The starting design was a 124-residue nanobody, modelled with all three CDR loops against a surface of helices and loops on a bacterial DUF3291 domain-containing protein. All structures and effects on binding reported here were computed, not measured.

Target: MTDYHLAELNIARFRLPMADPVNADFVNALDRVNALADGSEGFVWRLTGDAGNAMDIHAFADPNVAINMSVWRDIDALAAYTYRNPEHLAIMRRRKEWFEKMELSVVLWWVPAGHIPTVAEAIDRLERLRRTGPHAEAFTFSRPFPAPGQEAPEPVLDSCA

Starting binder: QVQLVESGGSLVQPGGSLRLSCAASGRTIRGYIVGWFRQAPGKEREFVAAIIVSIGLENYADSAKGRFTLSRDNTKNTVYLQMNSLKPDDTAVYYCAADSPDAGPLGLEEYEYWGQGTQVTVSS

Residues are numbered sequentially along each chain, without an antibody numbering scheme. Binder I33 and I52 lay against target Y83, while binder L57, E58 and N59 met target R84. Binder S54, I55, P101 and D102 engaged the target loop spanning T140 to P144, and binder P105 and E110 reached target M92 and R93, respectively. This design served as the initial lead.

The first variant combined I52S and A103E, and its predicted hold on the target was far looser. No reliable pose emerged. Binder I52 had rested against target Y83, and A103 had only grazed target R95. Losing hydrophobic bulk or adding a charge may have been responsible, but the two were not separated.

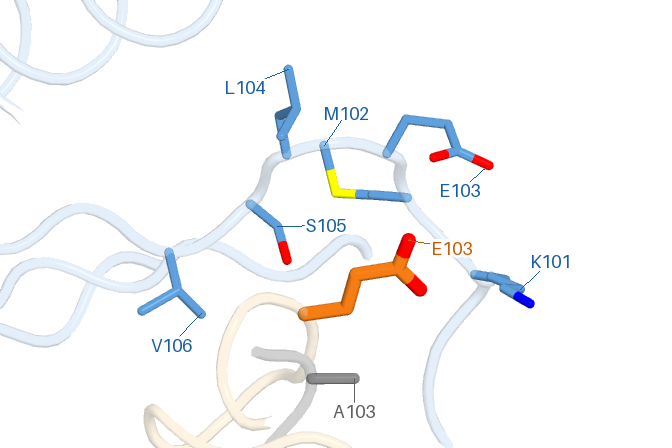
A103E near target K101 through V106, with the old side chain gray, the new one orange and target residues blue. Here and below, any dashes link polar atoms that lie close in one sampled model; the discussion ignores those that don't recur across predictions.

Applied to the starting design, I52L, E58T and A103N yielded a much tighter predicted binder. The pose shifted, and binder L52 reached target F141 as well as Y83, while T58 kept the backbone hydrogen bond to target R84. Binder N103 lay against target E103 and hydrogen-bonded to the backbone of target L104. The backbones of binder D102 and G104 gained bonds to target S105, although P101 lost its bond to target Y83. Better aromatic packing and the new CDR3 attachment may both have contributed. The variant became the current lead.

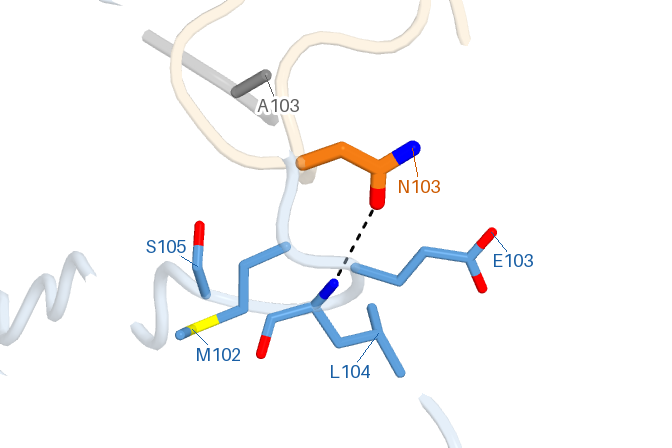
A103N with target M102, E103, L104 and S105.

With G31L and L106I added, the binder was predicted to bind more strongly. Binder G31 had only brushed target S142, whereas L31 rested against target R143. Position 106 still made only glancing contacts, and binder E109 gained contact with target R93. The extra packing plausibly helped, and both mutations were carried forward.

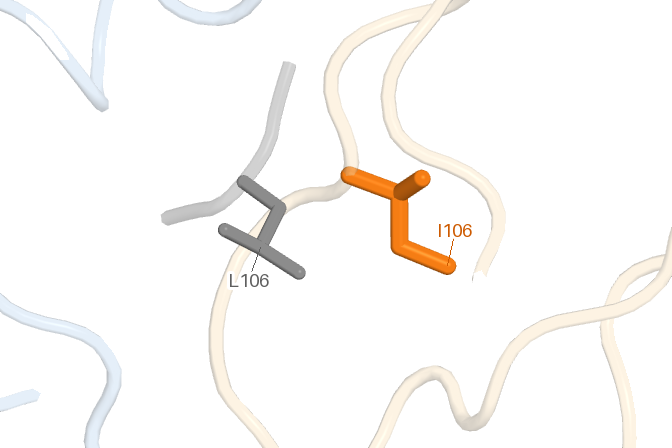
L106I, with the old binder laid onto the new pose.

For I106K, binding was expected to stay about level with the current lead. Binder I106 had skimmed target Y83, L89 and M92, and lysine similarly skimmed M92 and R95. A backbone hydrogen bond appeared between binder G107 and target M92 without a clear net benefit. This side chain seemed to contribute little, and I106 was retained.

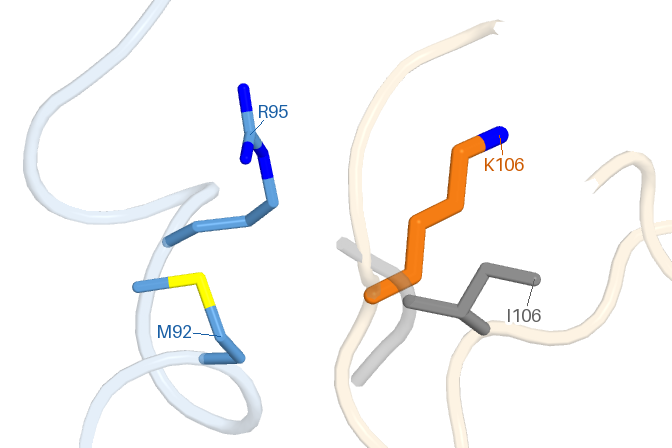
I106K with target M92 and R95.

Set against the current lead, the variant carrying I55T, E110H and E112W was computed to bind far more weakly. It could not be placed reliably on the target. The mutations affected the hydrophobic contact of binder I55 with target I75, the contact of E110 with target K96, and the salt bridge from E112 to target K101. Any of these could have mattered, and none of the mutations was kept.

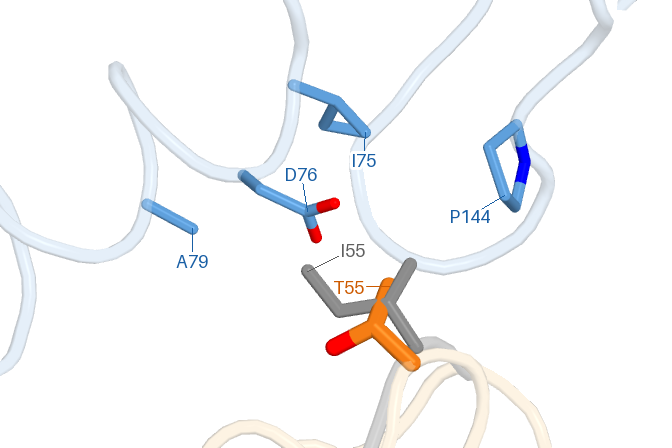
I55T with target I75, D76, A79 and P144, the variant laid onto the earlier design's pose.

The next mutations were G104D and E112Y, and the modelled hold became far looser. The pose moved. Binder G104 had hydrogen-bonded through its backbone to target S105, which D104 merely grazed. Binder Y112 lost the salt bridge to target K101 and found no steady partner. The loop may have needed glycine's flexibility, the charge pair, or both. The current lead stood.

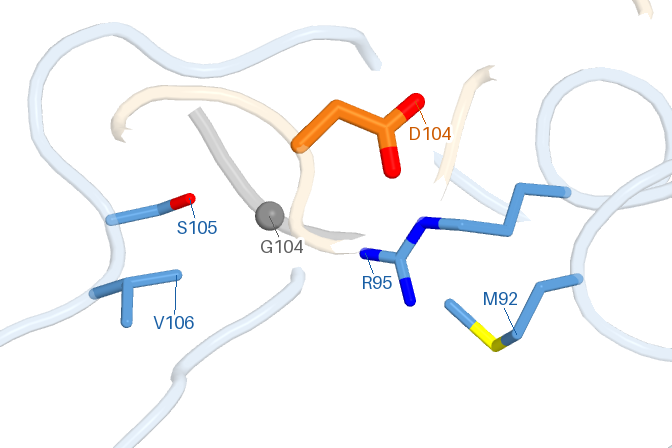
G104D with target M92, R95, S105 and V106.

V34I and L57F together yielded a binder predicted to be roughly equivalent to the current lead. Binder position 34 had no steady target contact before or after. F57 preserved leucine's contacts with target A79, A80 and R84 and added Y83, suggesting that this helical surface had room for a ring but little need of one. Neither mutation was adopted.

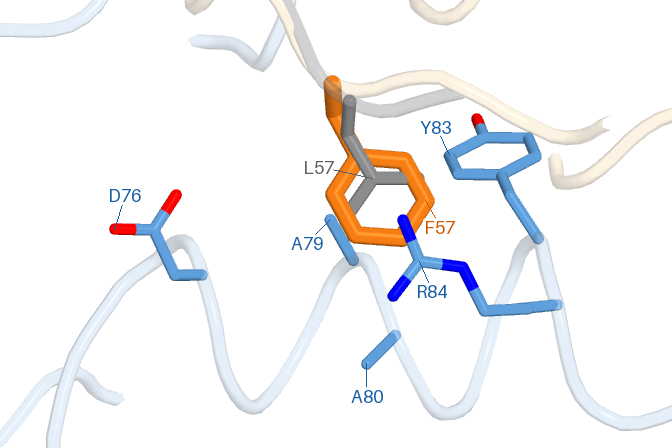
L57F with target D76, A79, A80, Y83 and R84.

When E110D was introduced, the binder was predicted to bind more strongly. Binder E110 had lain against target K96, and D110 kept that contact while forming a salt bridge with it. The shorter side chain apparently placed its carboxylate better, outweighing the loss of contact between binder L31 and target R143. This variant became the current lead.

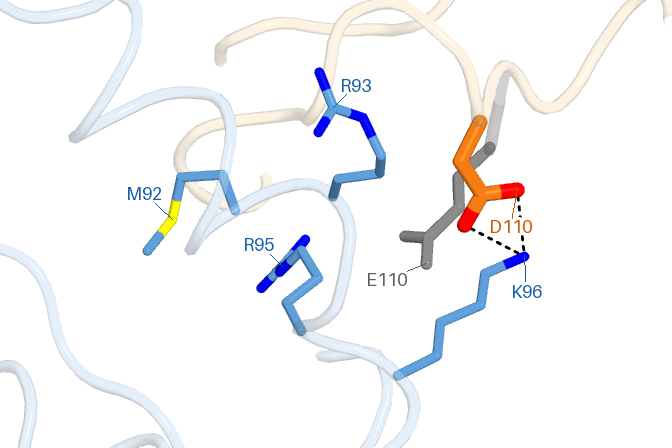
E110D with target M92, R93, R95 and K96.

With I55R, binding was expected to decrease sharply. Binder R55 traded isoleucine's hydrophobic contact with target I75 for a salt bridge to target D76. Nearby, binder L52 and S54 lost their interactions with target F141, and S54 also left S142. Some packing was gained elsewhere, but binder R27 approached the like-charged target R143. The new charge pair apparently could not offset the disturbance to CDR2, and I55 was retained.

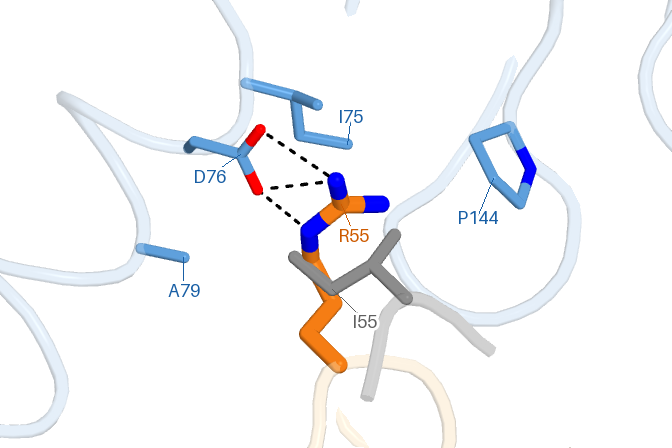
I55R with target I75, D76, A79 and P144.

Compared with the current lead, the L31Q and L52R variant bound far more weakly in the model. It had no dependable pose and was dropped. Binder L31 had contacted target S142, and L52 had sat against target Y83 and F141. A long, charged side chain probably suited that aromatic site poorly, although L31Q could also have contributed.

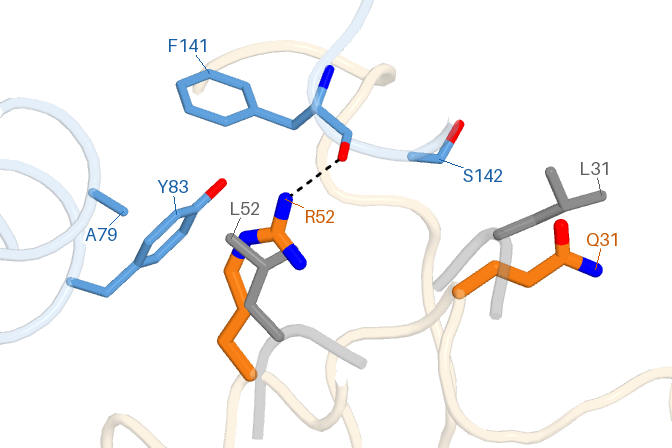
L52R and L31Q with target A79, Y83, F141 and S142.

Another variant combined S54I, L57I and L108K, and its predicted grip was far looser. No binding pose could be assigned with confidence. Isoleucine lacked the hydroxyl with which binder S54 had bonded to the backbone of target F141. Binder L57 had covered target A79, A80 and R84, and L108 had made hydrophobic contact with target L89. The cause could not be narrowed further, and all three mutations were discarded.

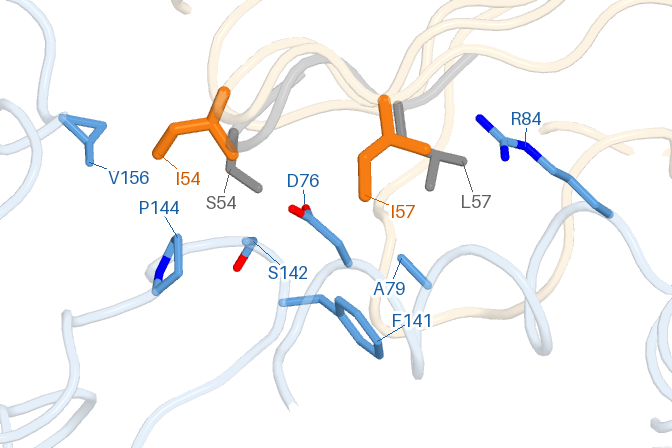
L57I and S54I with target D76, A79, R84, F141, S142, P144 and V156.

T28S and N103L, applied together, yielded a much looser predicted binder. Binder T28 had only brushed target D158, but N103 had engaged target E103, L104 and S105. In the shifted pose, L103 merely grazed target M92, binder D102 and G104 lost their bonds to target S105, and L52 left target F141. These losses pointed toward N103L without isolating it. The current lead was unchanged.

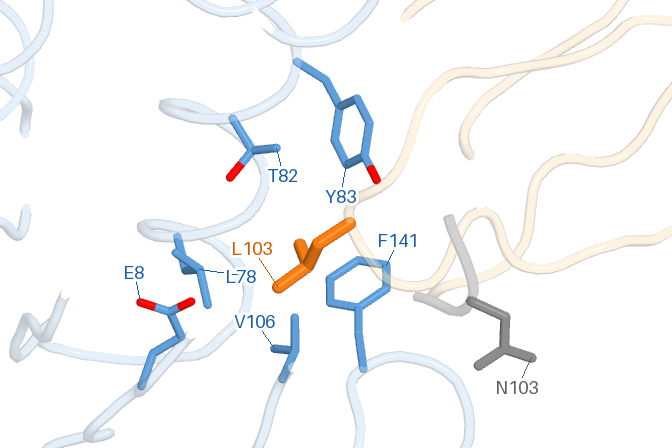
N103L with target E8, L78, T82, Y83, V106 and F141, the old binder laid onto the new pose.

Given N103R alone, the binder was predicted to bind less strongly. Arginine kept the backbone bond to target S105 and extended along target K101, M102 and E103. However, it lost asparagine's hydrogen bond to the backbone of target L104 and brought a positive charge near K101. Either could explain the decline, and binder N103 was kept.

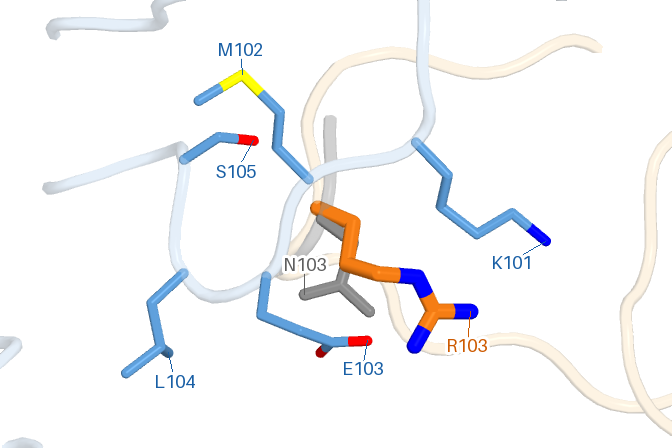
N103R with target K101 through S105.

For R30S with E109D, binding was expected to increase relative to the current lead. The contacts did not readily explain this. Salt bridges from binder R30 to target D158 and from E109 to target R93 disappeared, although D109 still touched R93. Binder L31 regained target R143 and I106 reached target R95, while D110 lost its packing against target K96. Both mutations were carried forward.

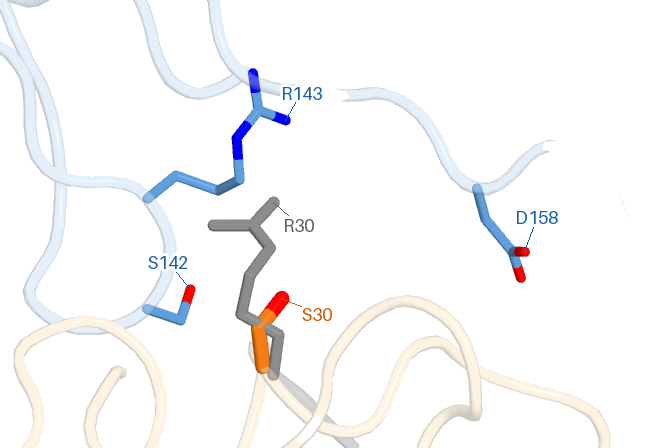
R30S with target S142, R143 and D158.

Against that lead, the S30T and D102Y variant was computed to bind far more weakly. Binder position 30 only skimmed target S142 in either form. Binder D102 had hydrogen-bonded through its side chain to target T140 and S142, and through its backbone to target S105 and V106. Tyrosine replaced this network with packing against target V106 and F141, which probably accounted for much of the loss. Neither mutation was kept.

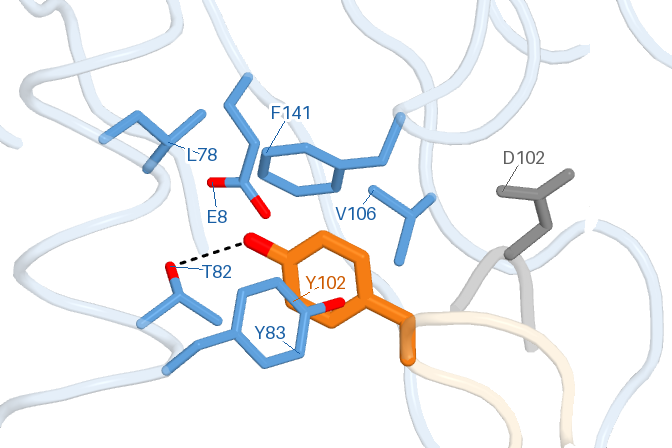
D102Y with target E8, L78, T82, Y83, V106 and F141, the old binder laid onto the new pose.

S54L, D102N and G107Y were then combined, and the predicted hold was far looser. No trustworthy pose resulted. The mutations removed the binder S54 hydroxyl that bonded to target F141, neutralized D102, and added bulk at G107, whose backbone had bonded to target R93. Their separate effects remained unresolved, and the variant was set aside.

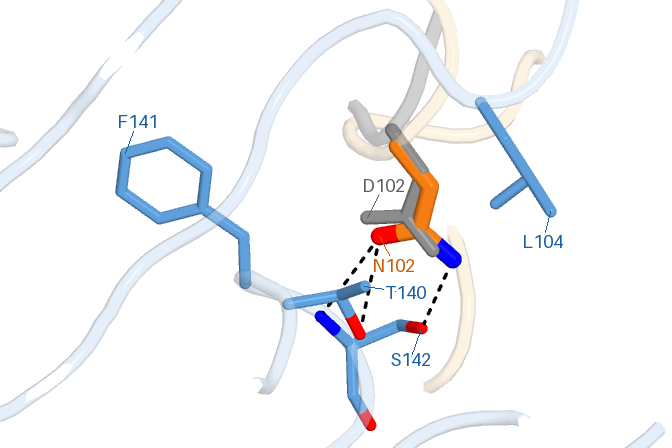
D102N with target L104, T140, F141 and S142.

The best design overall carried R30S, G31L, I52L, E58T, A103N, L106I, E109D and E110D. It was predicted to bind far more strongly than the starting design, with a confidently modelled interface.

Final binder: QVQLVESGGSLVQPGGSLRLSCAASGRTISLYIVGWFRQAPGKEREFVAAILVSIGLTNYADSAKGRFTLSRDNTKNTVYLQMNSLKPDDTAVYYCAADSPDNGPIGLDDYEYWGQGTQVTVSS

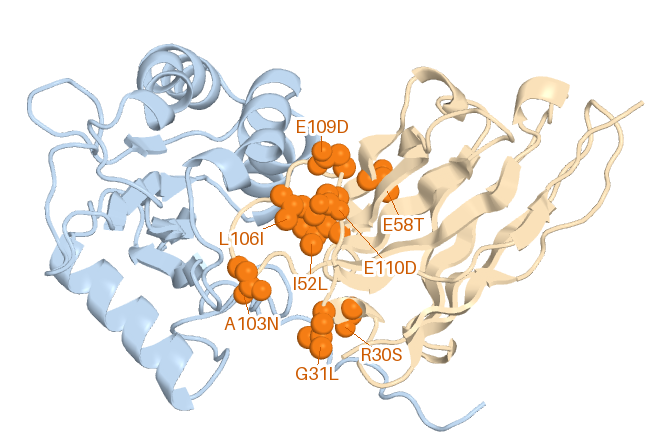
The final complex, with the target pale blue, the binder pale orange and side chains that differ from the start as orange spheres.

Taken together, the predictions favored a binder that combined hydrophobic packing from CDR2 with hydrogen bonding from CDR3. In CDR2, this meant leucine at 52 against target Y83 and F141, a small hydroxyl side chain at 54 for the F141 backbone, an aliphatic residue at 55 against target I75, and leucine or phenylalanine at 57. In CDR3, it meant aspartate at 102 to link target T140 and S142 with S105 and V106, asparagine at 103 for the backbone of target L104, and probably glycine at 104 and 107. Acidic binder residues at 110 and 112 paired with target K96 and K101, with aspartate preferred over glutamate at 110. Binder position 106 accepted either isoleucine or lysine.

The predictions disfavored arginine at binder positions 55 and 103, each tested alone. Less directly, combined mutations argued against polar or charged residues at 52, bulky hydrophobic replacements at 54, 102 and 103, and aromatic residues in place of E112. Salt bridges alone were an unreliable guide to predicted binding, and the favored designs were those that kept both the packing around target Y83 and F141 and the CDR3 hydrogen-bond network.